The target is a PAS domain S-box-containing protein from Nitrosomonas.

Target sequence: MNITSENTAELYDSRLQLRNKTTPVTLILTENGTVIESNEKSEKLLGLTIGKTGRKHISSLIPLLTEIDLLEKGNERVNPYLRFLSRIGHRFKVTGAQGRELSCLLYFSDIEYDNQHLIMVMIHPA

Starting binder: MSIDRADELLLRAAELLAREYRRNKAESGSPRSRFWATVAAQVLKQIYGDLASDESKELFRELFN

The predicted pose of the binder on its target:
Amino acid sequence: MNITSENTAELYDSRLQLRNKTTPVTLILTENGTVIESNEKSEKLLGLTIGKTGRKHISSLIPLLTEIDLLEKGNERVNPYLRFLSRIGHRFKVTGAQGRELSCLLYFSDIEYDNQHLIMVMIHPA
Amino acid sequence: MSIDRADELLLRAAELLAREYRRNKAESGSPRSRFWATVAAQVLKQIYGDLASDESKELFRELFN
């Protein structure tokens, strides 16, 4: 038996709880906060129909963003306060399908694609 | 939630993004697959930089072995 490889897999499972198979919702935003892309999980959880009306603003999904800017002023990067809240496991209120209030862990990331700055938001239902 | 919990969440996200990256690279040839592979690669890099402990960084690197 290769002890190292088998033990490593078990360590991953026990330490990271990777057996949770729920795929998070992933959203891609413009700098203005407009949702322009999502993975297939967004329709069921959030009620999004991006291909048809793709004009939702992220603040309609994450109400805190009506009060806290998505981007740091003068830097055009994700607001460090949002990254801090995500890092400490803050449970964001998220407006789900049919107006259902959800409690979610979020992760924000800056993306560069085709010389355009975009933002990814990963949403994990808690 | 503690700092250790933050690294756990990041590593969970990294594992999922690594799977998505490999899937989209295997299906490469469409603009959508290239887009999501690019997104996954960039976010994985950011996650690695956000990990607090060397143990978490080692676990991250094992996702790609």

None of these binders has been made or tested, so every structure and binding effect below is a prediction.

If you try T38A in the binder, what would you expect for binding?

Result: Essentially no predicted change. T38, on the binder's second helix, rests against the target's Y113, and alanine still reaches that ring, so threonine's extra atoms seem dispensable. The starting design remains the parent, the best design so far, on which each round builds.

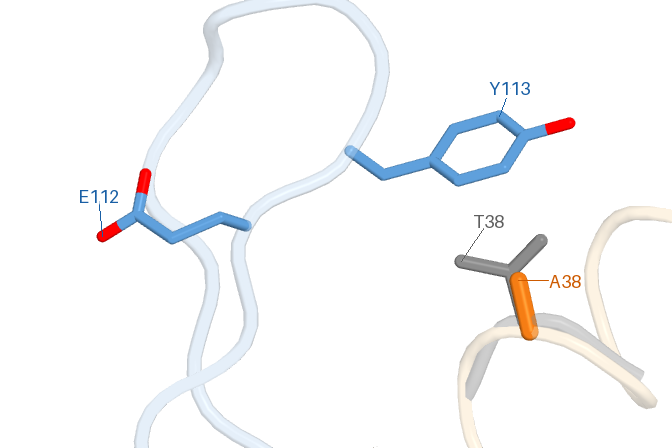
T38A beside the target's E112 and Y113, with the old side chain in gray, the new one in orange and target residues in blue. These views use one predicted model apiece and draw its polar contacts as dashes; the text goes by what most predictions agree on, which may be fewer bonds.

True or false: compared with the parent, L10I plus L51V changes binding very little.

Result: False; predicted binding deteriorates. In the binder's first helix, I10 meets the target's Y107 as leucine does, and loop position 51 only grazes the target's R87 either way. However, the binder shifts on the target, and its R12 loses touch with the target's L18. Both new side chains branch close to the backbone, which may disturb the fit, but neither can be singled out. The pair is dropped.

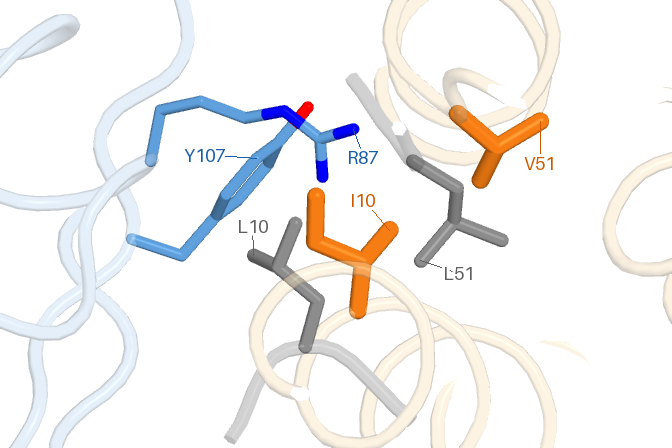
L10I and L51V with the target's R87 and Y107.

What's the binding verdict on L16N with V43I?

Result: Unfavorable, with weaker predicted binding. On the first helix, N16 keeps leucine's contact with the target's P24 and adds T23. On the second, V43 fits against the target's Y107, S109 and M120, whereas isoleucine retains only M120. The larger side chain may suit that spot poorly, though the polar asparagine could also be responsible. The parent stays.

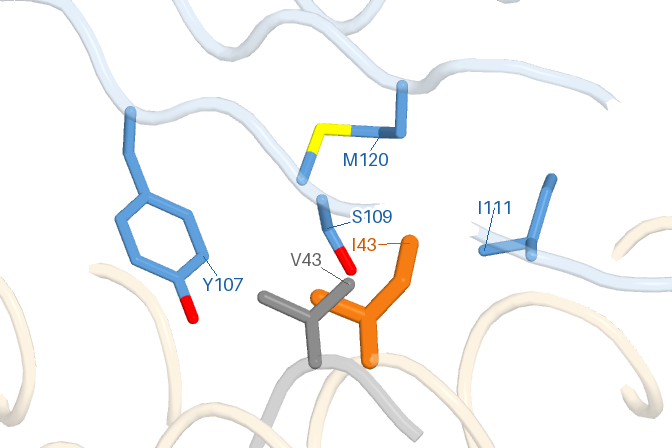
V43I among the target's Y107, S109, I111 and M120.

Does L16H raise binding?

Result: It does, in the prediction. The binder's L16 touches only the target's P24, while histidine reaches both P24 and M122. The binder's L9 also picks up the target's H124. A flat ring may bridge proline and methionine better than leucine or asparagine, neither of which reaches M122. L16H is carried forward in the new parent.

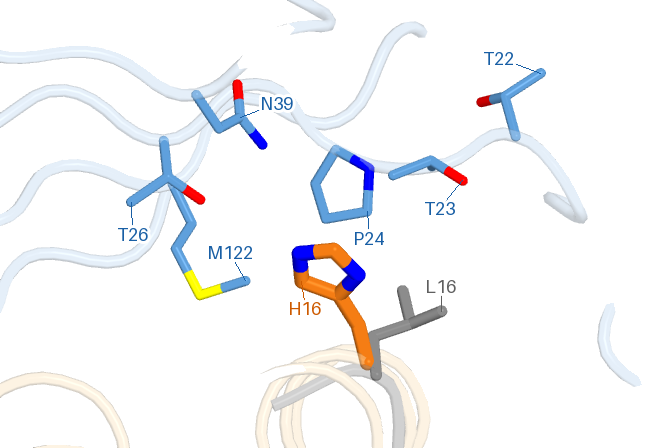
L16H with the target's T22, T23, P24, T26, N39 and M122.

What's the effect of L59D plus E62D on binding?

Result: Neutral, as modelled. On the binder's third helix, L59 leans on the target's R15 and L16, and E62 brushes R15. Neither aspartate holds a steady contact. The binder's E8 and R12 also let go of the target's L18, and its L9 leaves the target's H124. These contacts appear to contribute little, and the parent is unchanged.

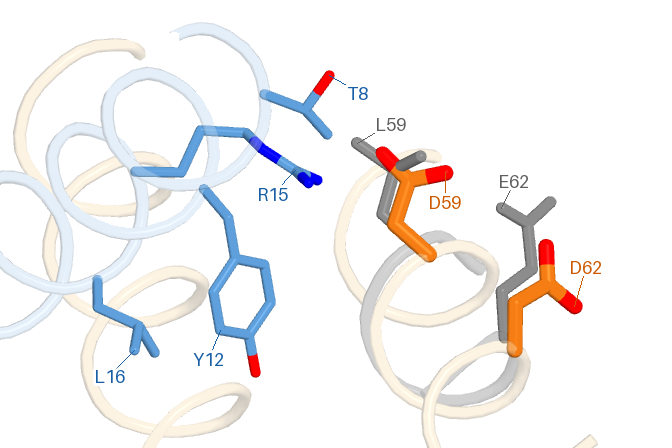
L59D and E62D near the target's T8, Y12, R15 and L16.

What outcome would you anticipate from M1N together with A52S?

Result: About the same predicted binding. Both are loop positions in the binder. Residue 1 has no steady partner before or after, and serine gives up alanine's faint touch on the target's R87. Elsewhere, the binder's F35 gains the target's L118 while its E8 loses the target's L18. Neither loop position seems to offer much grip, and the replacements are not kept.

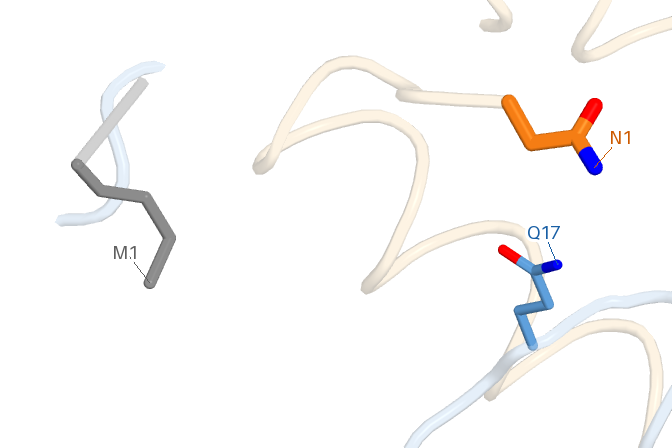
M1N near the target's Q17, with the old binder superimposed on the new pose.

True or false: A13F makes little difference to binding.

Result: True, according to the prediction. A13, on the binder's first helix, touches only the target's M122. Phenylalanine spreads across L106, Y107, M122 and H124, a largely nonpolar and aromatic patch that should suit its ring. The binder's V39 gains the target's M120, but its E8 and L9 lose the target's L18 and H124, respectively. Gains and losses may cancel, and the parent stands.

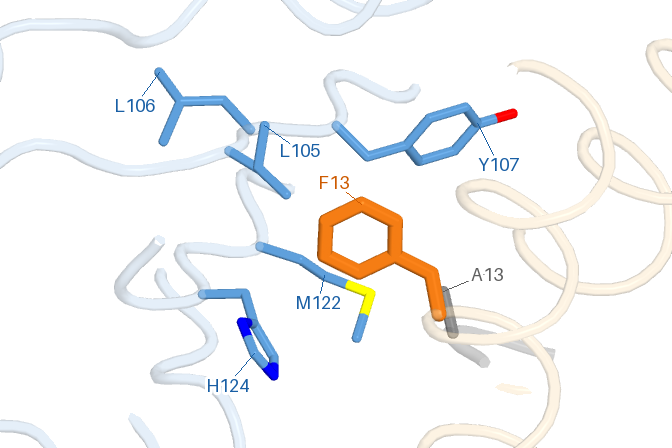
A13F against the target's L105, L106, Y107, M122 and H124.

What's the verdict on E8Q combined with L59A?

Result: No real change in computed binding. On the first helix, Q8 gives up glutamate's contact with the target's L18, and on the third, A59 gives up leucine's with the target's R15 and L16. The binder's R12 and L17 also lose the target's L18 and M120, respectively. As with L59D, this edge of the interface looks expendable. The parent is retained.

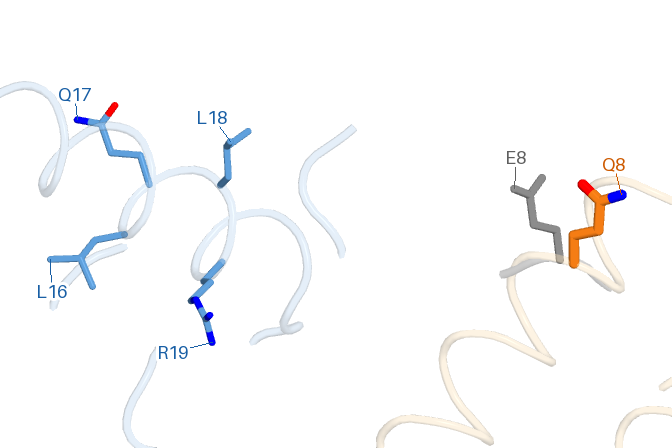
E8Q beside the target's L16, Q17, L18 and R19.

Does A13F together with D50E raise binding?

Result: Yes, predicted binding improves. F13 extends alanine's contact with the target's M122 to L105, L106, Y107 and H124. At the end of the second helix, E50 keeps aspartate's salt bridge to the target's R83, backbone hydrogen bond to R87 and hydrogen bond to Y107, and its longer chain now lies against Y107 too. The shifts in the binder's E8, L9 and V39 seen with A13F recur, and its Q46 stops hydrogen bonding to Y107.

Because A13F alone is neutral, D50E appears to make the difference, perhaps by enclosing the tyrosine more fully. It is never tried alone, so it may need F13. Both replacements join the parent.

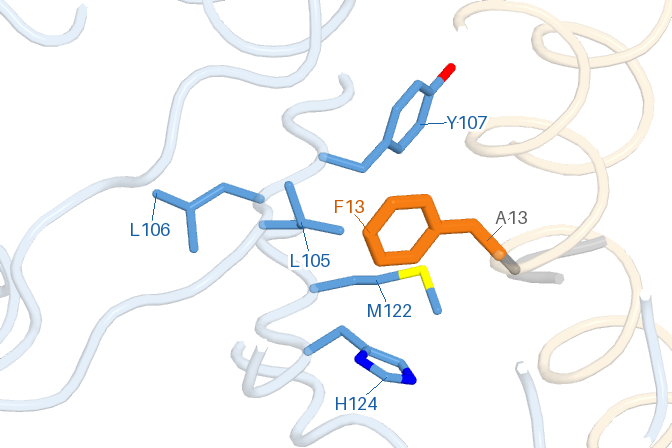
A13F, paired here with D50E, among the target's L105, L106, Y107, M122 and H124.

What's the effect of L9Q plus S28P?

Result: Neutral, by prediction. The parent's L9, on the first helix, only skims the target's S86, R87, G89 and L105, while glutamine settles against L105. Binder position 28 lies in a loop, with no steady target contact as serine or proline. Both sites seem peripheral, and the parent stays.

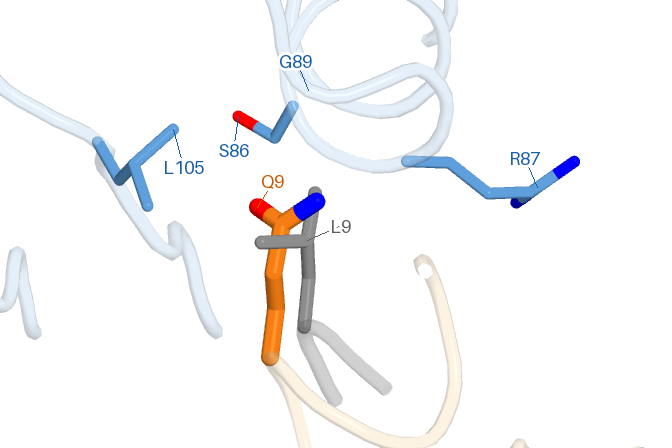
L9Q with the target's S86, R87, G89 and L105.

If you try A6E, what would you expect?

Result: Essentially unchanged predicted binding. A6, early in the binder's first helix, sits against the target's R87. Glutamate keeps that contact and adds a salt bridge. The binder's D7 already pairs with this arginine, which may leave little for another acid to gain. A6E is set aside.

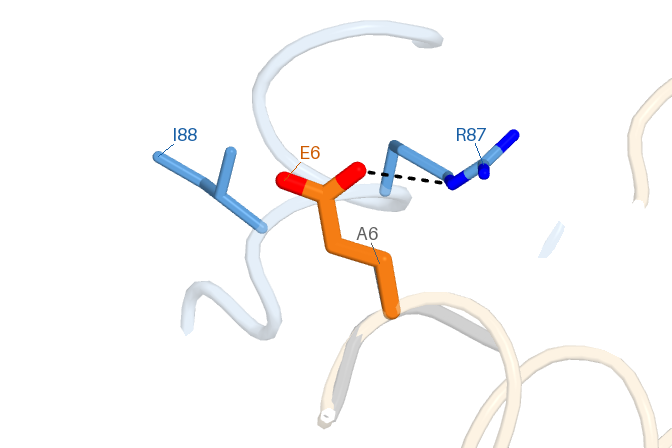
A6E next to the target's R87 and I88.

True or false: L9Q on its own changes binding very little.

Result: True, as computed. Glutamine again trades leucine's glancing contacts for a steadier one with the target's L105. This suggests that the earlier pairing with S28P hides no opposing effects, and that binder position 9 need not be hydrophobic. The parent keeps leucine.

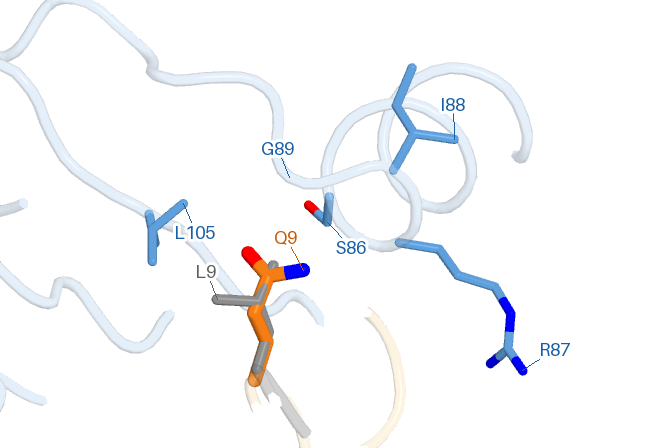
L9Q near the target's S86, R87, I88, G89 and L105.

What's the binding verdict on Q42N?

Result: No real predicted change. Q42, on the binder's second helix, lies against the target's I111 and E112 and hydrogen bonds to the E112 backbone. The shorter asparagine just brushes D110 and E112, and the binder's V39 loses the target's M120. The contacts don't explain why these losses cost so little. The parent is unchanged.

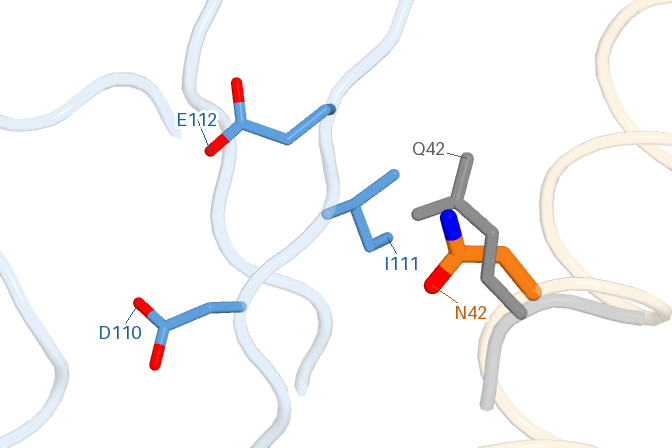
Q42N beside the target's D110, I111 and E112.

Does Q42T with K45R raise binding?

Result: It doesn't; predicted binding is flat. T42 retains the target's I111 but loses E112, hydrogen bond included. Farther along the same helix, neither lysine nor arginine at 45 finds a steady partner, while the binder's V39 gains the target's I28. The bond to the E112 backbone again looks optional, and neither replacement is kept.

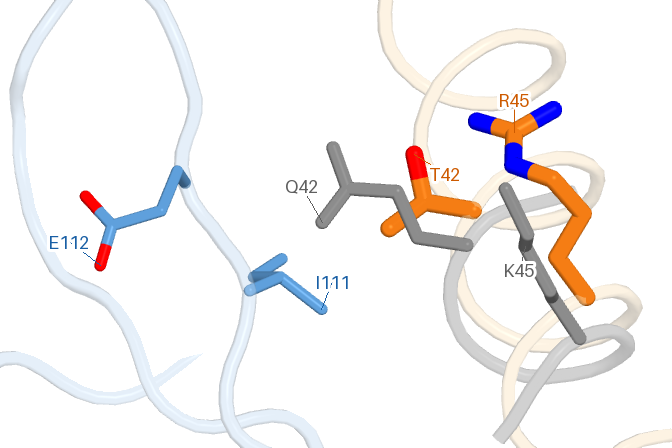
Q42T and K45R with the target's I111 and E112.

How does D7E affect binding?

Result: Neutral, in the model. Either acid at this first-helix position forms a salt bridge with the target's R87, whose flexible side chain can probably accommodate both lengths. The parent keeps D7.

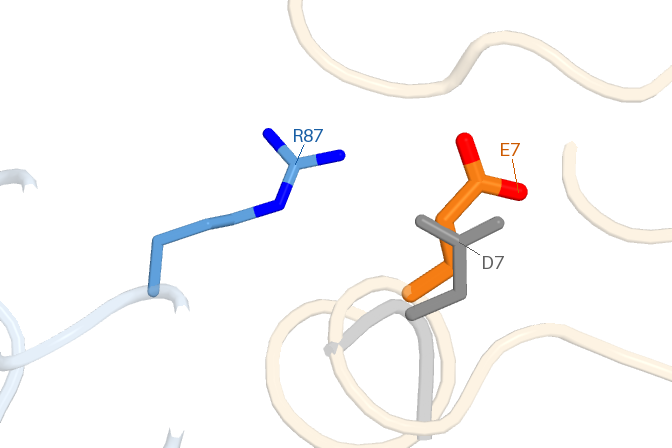
D7E and the target's R87.

What would you anticipate from L9Q paired with Q46N?

Result: Much the same predicted binding. Q9 rests on the target's L105 as before. On the second helix, N46 preserves glutamine's hydrogen bonds to the target's S109 and the backbone of D110, and the binder's F35 gains the target's E37. Either amide seems able to serve this strand, so the parent stands.

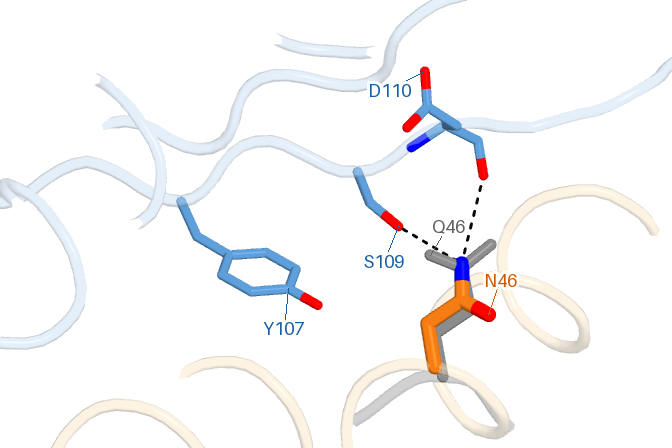
Q46N with the target's Y107, S109 and D110.

True or false: R5D plus V43E changes binding very little.

Result: False; predicted binding falls sharply. On the first helix, D5 removes arginine's like-charge encounter with the target's R91 and makes no steady contact. On the second, valine's fit against the target's Y107, S109 and M120 gives way to a glutamate that hydrogen bonds to S109 and presses on I111 and M120. The binder's Q46 loses its bond to S109, and its E50 no longer lies against Y107. Burying a charge beside nonpolar residues is the likelier cause, though R5D is not tested separately. The pair is discarded.

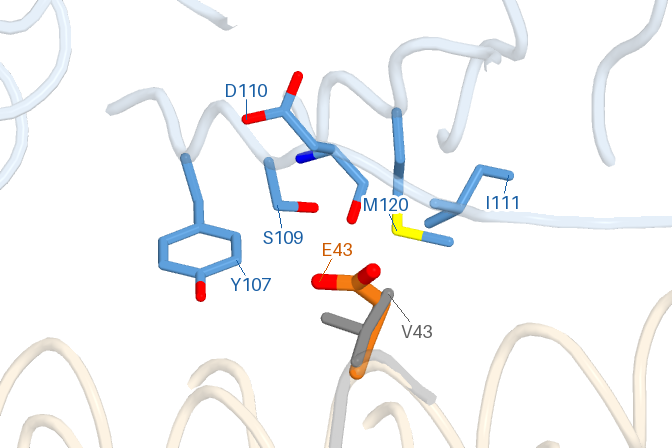
V43E among the target's Y107, S109, D110, I111 and M120.

The best design overall carries A13F, L16H and D50E, and its predicted binding is far better than that of the starting design.

Final binder: MSIDRADELLLRFAEHLAREYRRNKAESGSPRSRFWATVAAQVLKQIYGELASDESKELFRELFN

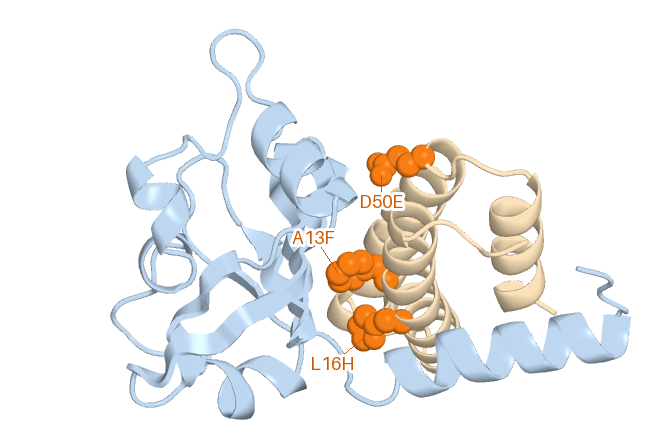
The final complex, with the target in pale blue, the binder in pale orange and the side chains that differ from the start as orange spheres.

The predictions favor a binder that covers the target's strands with nonpolar side chains from two helices. On the second helix, F35, W36, V39, V43 and I47 span the target's T26, I28, Y107, I111, Y113 and M120, though only position 43 of these is varied. On the first, L10 and F13 meet the target's Y107, and F13, H16 and L17 gather around its M122. Histidine at binder position 16 is the clearest single gain, while phenylalanine at 13 is part of a gain only alongside glutamate at 50.

Around that core, the modelled interface pairs opposite charges: the binder's E50 with the target's R83, an acid at binder position 7 with the target's R87, and the binder's R23 and R32 with the target's E40 and E37. An amide at binder position 46 bonds to the target's S109 and D110. Binder positions 6, 9, 38, 42 and 59 tolerate the replacements tried, and extra contacts alone do not guarantee better predicted binding.

The predictions favor keeping binder position 43 small and nonpolar, since designs with isoleucine or, especially, glutamate there fare worse, although each carries a second replacement. They also argue against combining L10I with L51V.